# Editing a nanobody against EspL

The target was the ESX-1 secretion-associated protein EspL from Mycolicibacterium.

Target sequence: MTEQQFPQHPRVTETMDLINHAMALYDRLIEAQNTNSTTATDSTKTVAVTVNHFRWLTGVWIAPGTRTIGAAAFNKRLAEALANANALAQESADAIEAEHTRELDIAQRKVEEMVARYEGAPPSAVSAPVALPTLPTATPAASNDRW

Starting nanobody, numbered sequentially rather than by an antibody scheme: QVQLVESGGGSVQAGGSLRLSCAASGNTSNILSMGWFRQAPGKEREGVAALIDIDGKTYYADSVKGRFTVSLDNAKNTVYLQMNSLKPEDTALYYCAAARFWTKYNPLLEAIIKYWGQGTQVTVSA

Co-folded model of the target and the binder:
Amino acid sequence: MTEQQFPQHPRVTETMDLINHAMALYDRLIEAQNTNSTTATDSTKTVAVTVNHFRWLTGVWIAPGTRTIGAAAFNKRLAEALANANALAQESADAIEAEHTRELDIAQRKVEEMVARYEGAPPSAVSAPVALPTLPTATPAASNDRW
Amino acid sequence: QVQLVESGGGSVQAGGSLRLSCAASGNTSNILSMGWFRQAPGKEREGVAALIDIDGKTYYADSVKGRFTVSLDNAKNTVYLQMNSLKPEDTALYYCAAARFWTKYNPLLEAIIKYWGQGTQVTVSA
């Protein structure tokens, strides 16, 4: 019974849901890295700089009143903020990767739990070879839904 | 180095309020973000609220949005967490946290935190 008139076997549906979830997690990691930005400030907290994942300058913030310090002082603060943002951008990328590794490990544990529940292959009518997803191990974490 | 000292924890009945304080001392010149994390018994530590020092923008976990307010007194280098409408689920050890940068991905991301307080206990009874 493989025609569209009948529902798929429950194991096939559950397996596809887990695969789709794992694929979505990988897509989220790629998107998070590609859209990542890092903001840091100078030591006076009057100039802040934002850089993207290519380390391109995408934003500058200046505290009210800062423009009166003159061009030389402003340039010095801007250079410091940019240096800080560049130095911290790798830490920002590493933090995102670490968060997604944890989520991927949760998904892997769900696959392992599903395999344990079903104890081997389904009956031969459903047993056509289908690779189960394999996912890296991670520590469980808070939900990411809130952003 | 930066030291963070929390105060204001305690016990309260459900529906009550508490205000946590965190005083930052030392070389705070590189701190861009301050906030609060919490850890309930048997659970992982989670972000609660964060405030970006330079523009005052705030971020909240969905579980506390509308009930908790984070604020900063720049003159005292002190961040506050006003907790209203407290629930038993809010029972946790609350940590003050500070970071040297901000990232758009997740302002409440534990991995960006450089400095931690020792924590203050909040207990909410039914």

All structures and outcomes here were computed, and none was confirmed by experiment.

## Design 1

The edits were threonine 103 to aspartate and leucine 109 to asparagine, both in the binder's CDR3. Thr103 had hydrogen-bonded to EspL's Asn36, Ser92 and Ser37 backbone, while Leu109 lay against its helical Ala95 and Glu99.

The predicted outcome was a loss, so the starting nanobody remained the current lead. The pose moved, Asp103 only grazed the target, and Asn109 found no stable partner. Aspartate cannot donate hydrogen bonds as a hydroxyl does, and asparagine is poorly suited to nonpolar packing, so either could have contributed.

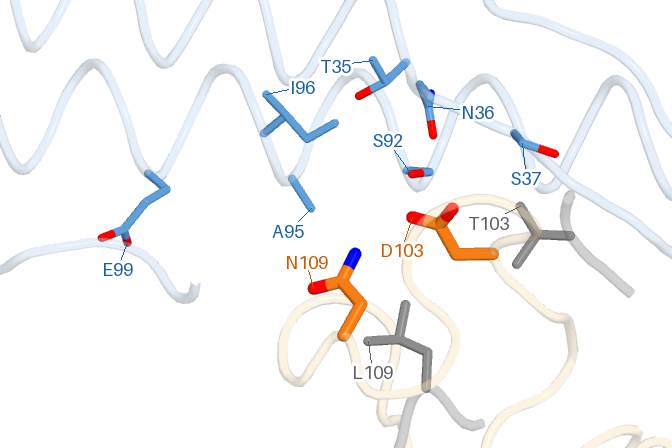
Threonine 103 to aspartate and leucine 109 to asparagine near EspL's Asn36, Ser92 and Ala95, with old side chains gray, new ones orange and target residues blue. Dashes in these pictures mark polar contacts in a single prediction; the description keeps to bonds found in a majority of the models.

## Design 2

This design changed tryptophan 102 to phenylalanine and leucine 109 to tyrosine in CDR3. Trp102 had rested on EspL's strand residue Thr39 and made a backbone-to-backbone hydrogen bond with it. Leu109 had touched the target's Ala95 and Glu99.

Predicted binding suffered badly, and both edits were dropped. No reliable bound arrangement emerged, leaving no new contacts to inspect and no way to divide the blame.

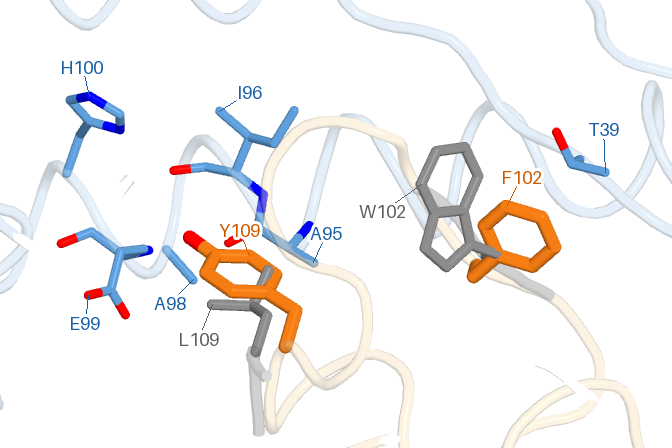
Tryptophan 102 to phenylalanine and leucine 109 to tyrosine, overlaid on the earlier pose near EspL's Thr39, Ala95 and Glu99.

## Design 3

The single edit was asparagine 106 to glycine, at a CDR3 position that had only brushed EspL's Trp147.

This was expected to make binding tighter, and it became the current lead. Gly106 had no lasting target contact, but the pose shifted. The binder's Lys104 gained a hydrogen bond to EspL's Thr35 and packing against Asn36, while its Thr103 traded its hydrogen bonds for packing on the target's Ser92. Glycine allows unusual backbone angles, which may have let the loop settle more comfortably.

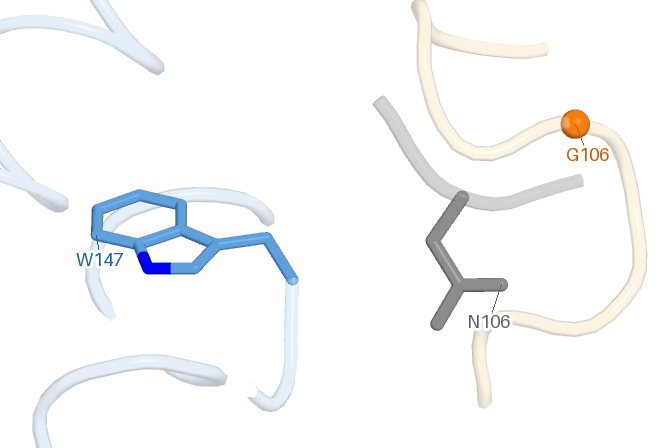
Asparagine 106 to glycine, shown with EspL's Trp147.

## Design 4

Next came phenylalanine 101 to tryptophan and leucine 109 to arginine in CDR3. Phe101 had nestled among EspL's strand residue Thr38 and helix residues Leu88, Glu91 and Ser92. Leu109 had met Ala95 and Glu99 farther along that helix.

The prediction was that this pair greatly weakened binding, and it was discarded. The nanobody had no convincing placement on the target. Tryptophan may have been too bulky, or arginine's charge may have disrupted a packing site, but neither was tested alone.

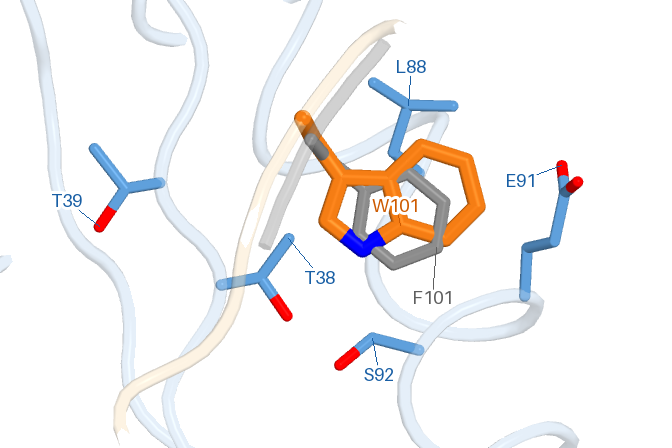
Phenylalanine 101 to tryptophan, overlaid on the earlier pose beside EspL's Thr38, Leu88, Glu91 and Ser92.

## Design 5

The edits were isoleucine 52 to methionine in CDR2 and lysine 104 to serine in CDR3. Ile52 had no consistent target contact. Lys104 had lain across EspL's Ala32, Thr35 and Asn36, hydrogen-bonding to the latter two.

This form performed better in the prediction and became the current lead. Ser104 bonded to EspL's loop residue Ser37 through both backbone and side chain. The binder's Thr103 recovered its bonds to the target's Asn36 and Ser92, and its Tyr105 backbone also bonded to Asn36, although Trp102 lost its packing on EspL's Thr39.

A shorter side chain at 104 plausibly let the loops draw together. Met52 still had no steady partner, but its contribution could not be excluded.

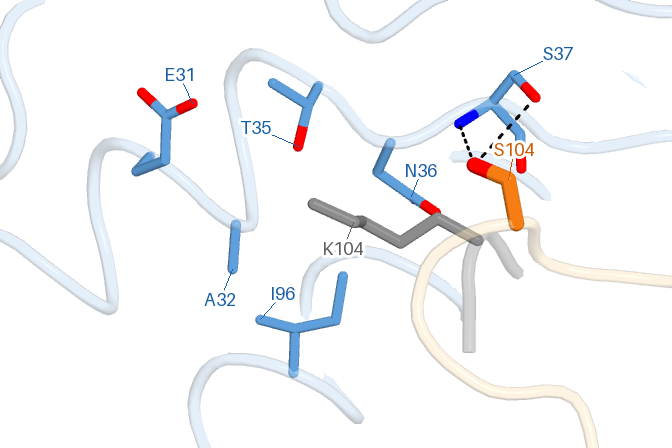
Lysine 104 to serine beside EspL's Ala32, Thr35, Asn36 and Ser37.

## Design 6

This design combined phenylalanine 101 to leucine with threonine 103 to serine in CDR3. Phe101 had packed against EspL's Thr38, Leu88, Glu91 and Ser92, and Thr103 had hydrogen-bonded to its Asn36 and Ser92.

Predicted affinity increased, making this the current lead. Leu101 kept the target's Thr38 and Leu88, Ser103 preserved the hydrogen bonds, and the binder's Tyr105 gained packing against EspL's Asn36. Both edits trimmed bulk while retaining the original hydrophobic or hydroxyl character. That may have eased the fit, though their effects were not separated.

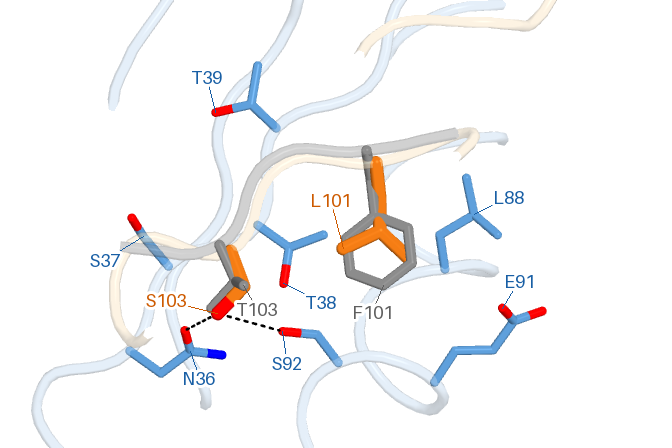
Phenylalanine 101 to leucine and threonine 103 to serine among EspL's Asn36, Thr38, Leu88 and Ser92.

## Design 7

The edit was leucine 101 to glycine, removing the CDR3 side chain that sat against EspL's Thr38 and Leu88.

The computed result was a loss relative to the current lead, so leucine stayed. Gly101 merely skimmed the target's Thr39 and Leu88, and the pose moved. The binder's Arg100 lost its packing on EspL's Leu88, and new contacts elsewhere did not compensate. Position 101 apparently needed a side chain to fill the space between strand and helix.

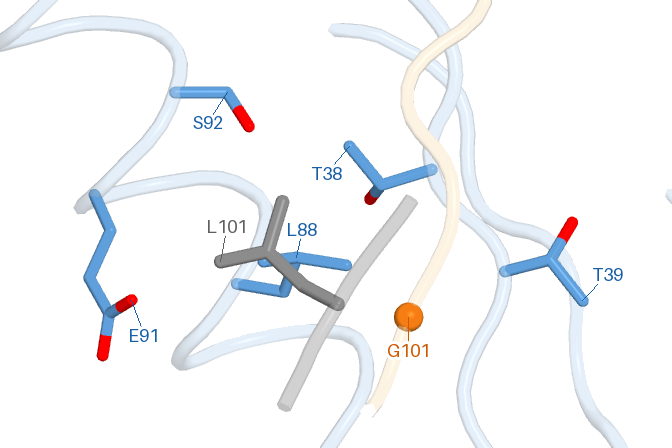
Leucine 101 to glycine near EspL's Thr38, Thr39 and Leu88.

## Design 8

In CDR1, the edit was threonine 28 to isoleucine. The backbone of Thr28 had hydrogen-bonded to EspL's loop residue Lys45.

Modelled binding was essentially unaffected, and the edit was not kept. Ile28 made the same bond, probably because a backbone interaction had no need for threonine's hydroxyl.

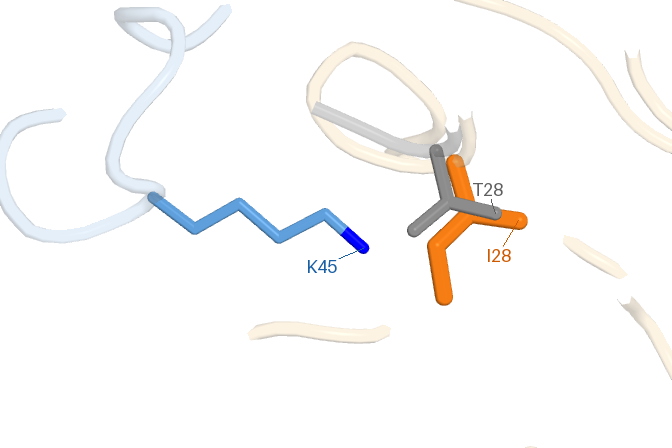
Threonine 28 to isoleucine beside EspL's Lys45.

## Design 9

The edits were aspartate 53 to glutamate in CDR2 and serine 104 to aspartate in CDR3. Asp53 had formed a salt bridge with EspL's Lys45, and Ser104 had packed and hydrogen-bonded against its Ser37.

Binding was expected to be little different, so the current lead stood. Glu53 preserved the salt bridge. Asp104 kept the backbone pairing and a bond to the target's Ser37, but lost the packing and the additional bond to that residue's backbone. A short polar side chain with the backbone pairing intact seemed sufficient.

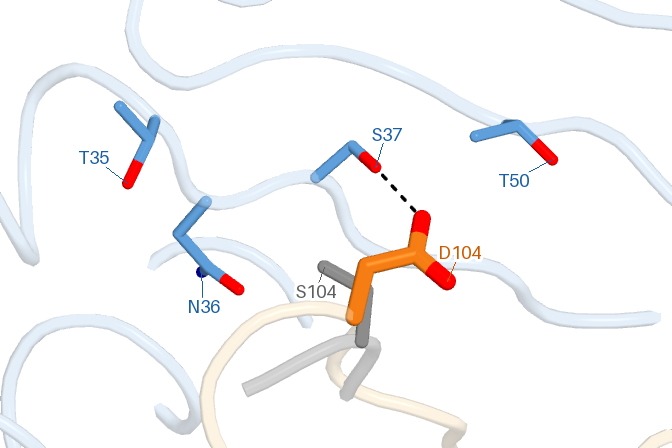
Serine 104 to aspartate alongside EspL's Thr35, Asn36 and Ser37.

## Design 10

This design changed aspartate 55 to glutamate in CDR2 and arginine 100 to serine in CDR3. Asp55 had hardly reached EspL's Trp61. Arg100 had leaned on the target's Leu88 and formed a salt bridge with Glu91.

The pair left predicted binding about unchanged and was set aside. Glu55 reached far enough to pack on EspL's Trp61, while Ser100 retained only glancing contacts. Either the salt bridge was worth little, as is common when charges are exposed to water, or new packing offset its loss.

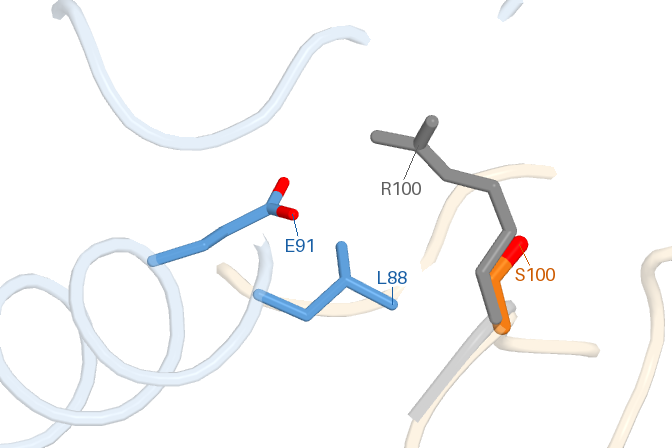
Arginine 100 to serine near EspL's Leu88 and Glu91.

## Design 11

Next were tyrosine 105 to histidine and isoleucine 112 to leucine in CDR3. Tyr105 had covered EspL's Ala32, Asn36, Ile96 and His100, with its backbone bonded to Asn36. Ile112 had lightly touched the target's Glu91, Ser92 and Ala95.

This form was modelled as on a par with the current lead and was not adopted. His105 kept all those contacts except EspL's His100, and Leu112 settled against the target's Ala95. The smaller ring evidently covered much of the same surface.

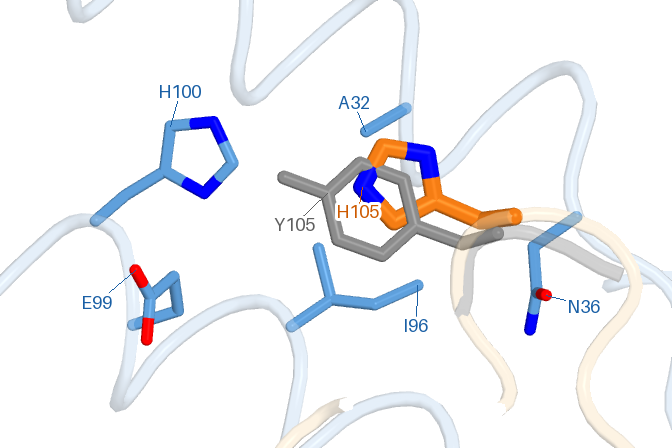
Tyrosine 105 to histidine among EspL's Ala32, Asn36, Ile96 and His100.

## Design 12

The edits were aspartate 55 to asparagine in CDR2 and arginine 100 to glycine in CDR3. Asp55 had grazed EspL's Trp61, while Arg100 had engaged its Leu88 and Glu91.

Predicted affinity was maintained, and the current lead stayed. Both new residues made only faint contact, though the binder's Ile54 and Leu101 picked up packing on EspL's Thr41 and Glu91, respectively. With position 55 adding no packing this time, the arginine's salt bridge looked more clearly dispensable.

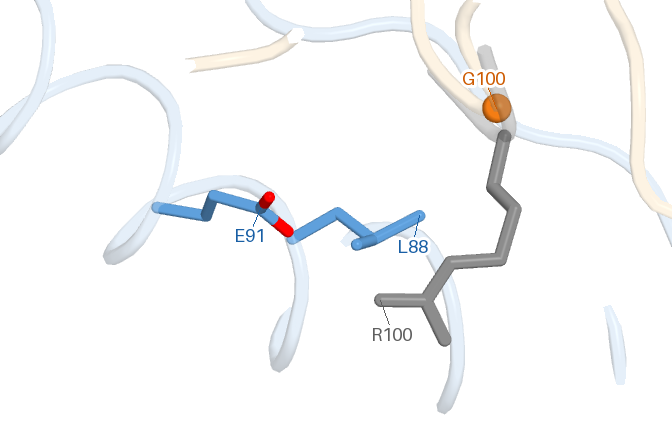
Arginine 100 to glycine, shown with EspL's Leu88 and Glu91.

## Design 13

This time leucine 109 to tyrosine was the only edit. In the current lead, this CDR3 leucine lay along EspL's helical Ala95, Ile96 and Glu99.

The predicted outcome was a wash, and leucine was retained. Tyr109 covered the same residues, suggesting that either large side chain could supply the packing. That cast suspicion on tryptophan 102 to phenylalanine in design 2, although the surrounding loop had changed since then.

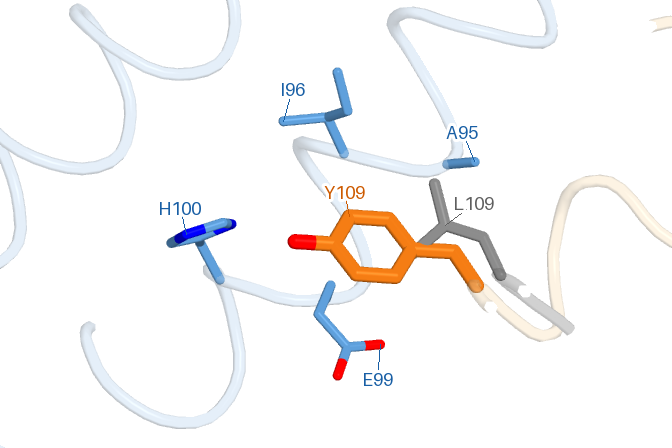
Leucine 109 to tyrosine along EspL's Ala95, Ile96 and Glu99.

## Design 14

The edits were serine 29 to alanine and leucine 32 to valine in CDR1. Ser29 had touched EspL's Ser43, and Leu32 had rested on its strand at Thr39, Ala40 and Thr41.

Computed binding hardly moved, so neither edit was kept. Both smaller residues pulled back to marginal contact, while the binder's Ile54 gained packing on EspL's Thr41. Close packing by these CDR1 side chains was apparently minor or replaceable.

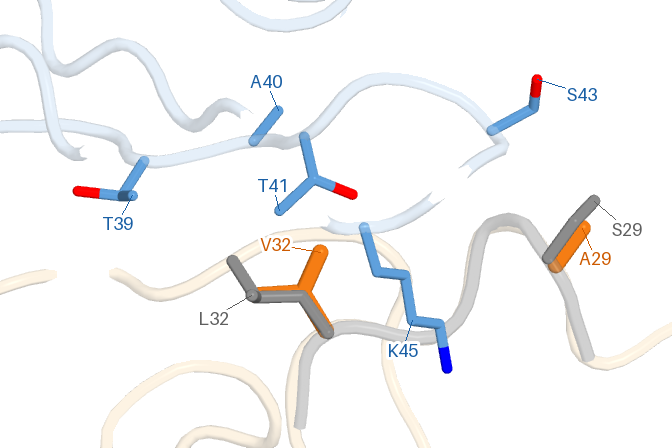
Serine 29 to alanine and leucine 32 to valine near EspL's Thr39, Ala40, Thr41 and Ser43.

## Design 15

The edit was leucine 101 to tyrosine, at the CDR3 position touching EspL's Thr38 and Leu88.

Binding was predicted to be much the same, and leucine stayed. Tyr101 kept those contacts, added the target's Glu91 and Ser92, and hydrogen-bonded to their backbones. The cost of burying a hydroxyl may have cancelled the benefit. Since this ring fitted, phenylalanine's size alone was an unlikely explanation for design 6.

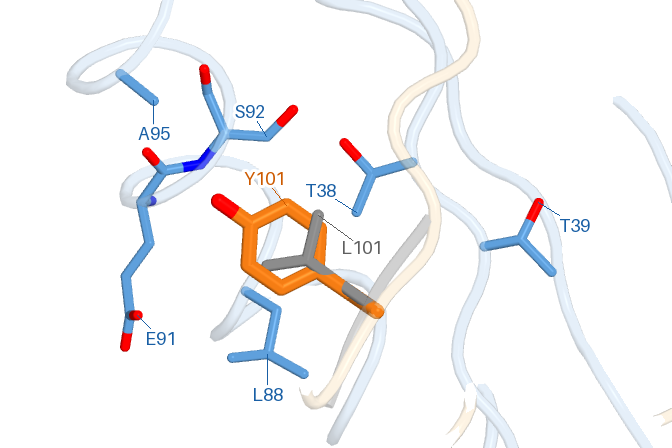
Leucine 101 to tyrosine among EspL's Thr38, Leu88, Glu91 and Ser92.

## Design 16

This design paired leucine 32 to isoleucine in CDR1 with aspartate 53 to asparagine in CDR2. Leu32 had covered EspL's Thr39, Ala40 and Thr41, and Asp53 had been salt-bridged to its Lys45.

The edits left expected binding roughly unchanged and were not carried forward. Ile32 reproduced the packing, while neutral Asn53 only brushed the target's Lys45. This salt bridge also appeared to contribute little.

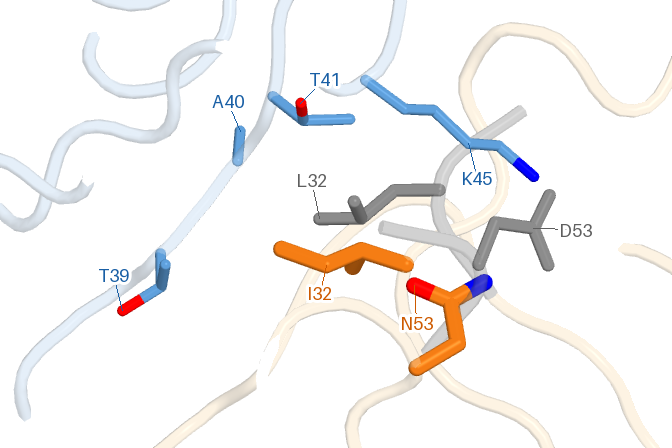
Leucine 32 to isoleucine and aspartate 53 to asparagine beside EspL's Thr39, Thr41 and Lys45.

## Design 17

The edits were leucine 32 to asparagine in CDR1 and isoleucine 112 to tyrosine in CDR3. Leu32 had packed on EspL's strand from Thr39 to Thr41, while Ile112 had skimmed its Glu91, Ser92 and Ala95.

This form performed far worse than the current lead in the prediction and was dropped. Asn32 scarcely touched the target. Tyr112 bonded to EspL's Ser92 and packed on Ala95, but the binder's Leu109 lost Ala95 and its Tyr105 lost the target's Asn36.

Tyrosine may have crowded CDR3 off its contacts. Alternatively, position 32 may have needed to stay nonpolar, since valine had been tolerated despite similarly light contact.

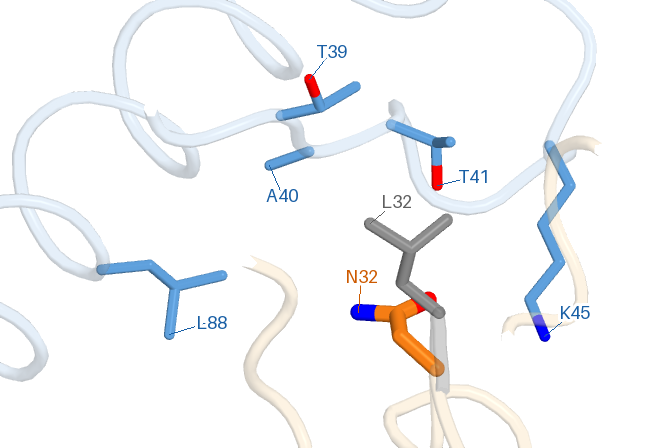
Leucine 32 to asparagine near EspL's Thr39, Ala40, Thr41 and Lys45.

## The resulting nanobody and what EspL favored

The best overall was design 6, which had a confidently modelled interface and was predicted to bind far better than the start. It carried isoleucine 52 to methionine, phenylalanine 101 to leucine, threonine 103 to serine, lysine 104 to serine and asparagine 106 to glycine.

Final sequence: QVQLVESGGGSVQAGGSLRLSCAASGNTSNILSMGWFRQAPGKEREGVAALMDIDGKTYYADSVKGRFTVSLDNAKNTVYLQMNSLKPEDTALYYCAAARLWSSYGPLLEAIIKYWGQGTQVTVSA

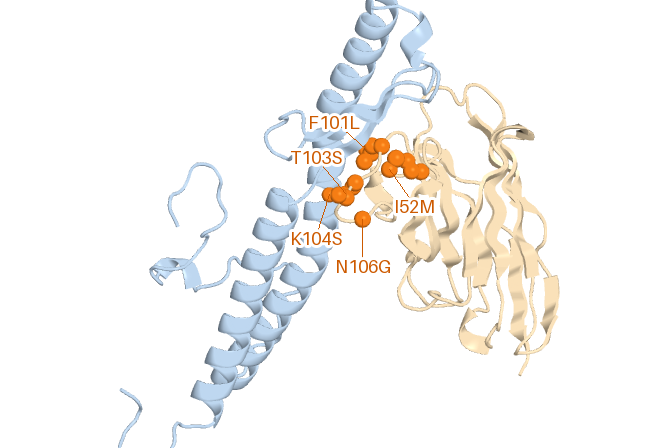
The final complex, with EspL pale blue, the nanobody pale orange and side chains that differ from the start as orange spheres.

The predictions favored a CDR3 lying closely along EspL's Asn36 to Thr39, with small polar residues at binder positions 103 and 104 and glycine at 106. Serine suited both polar sites, and aspartate was tolerated at 104. Trp102, whose backbone paired with the target's Thr39, seemed safest left alone.

They also favored substantial packing residues: leucine or tyrosine at 101 against EspL's Thr38 and Leu88, a ring at 105 against its Ala32 and Ile96, and leucine or tyrosine at 109 along its Ala95 to Glu99. Position 32 accepted aliphatic side chains, while the salt bridges from 53 and 100 appeared optional.

The clearest thing to avoid was glycine at 101. Tryptophan at 101, phenylalanine at 102, aspartate at 103, asparagine or arginine at 109, asparagine at 32 and tyrosine at 112 also warranted caution, though each was predicted to weaken binding only in combination with another edit.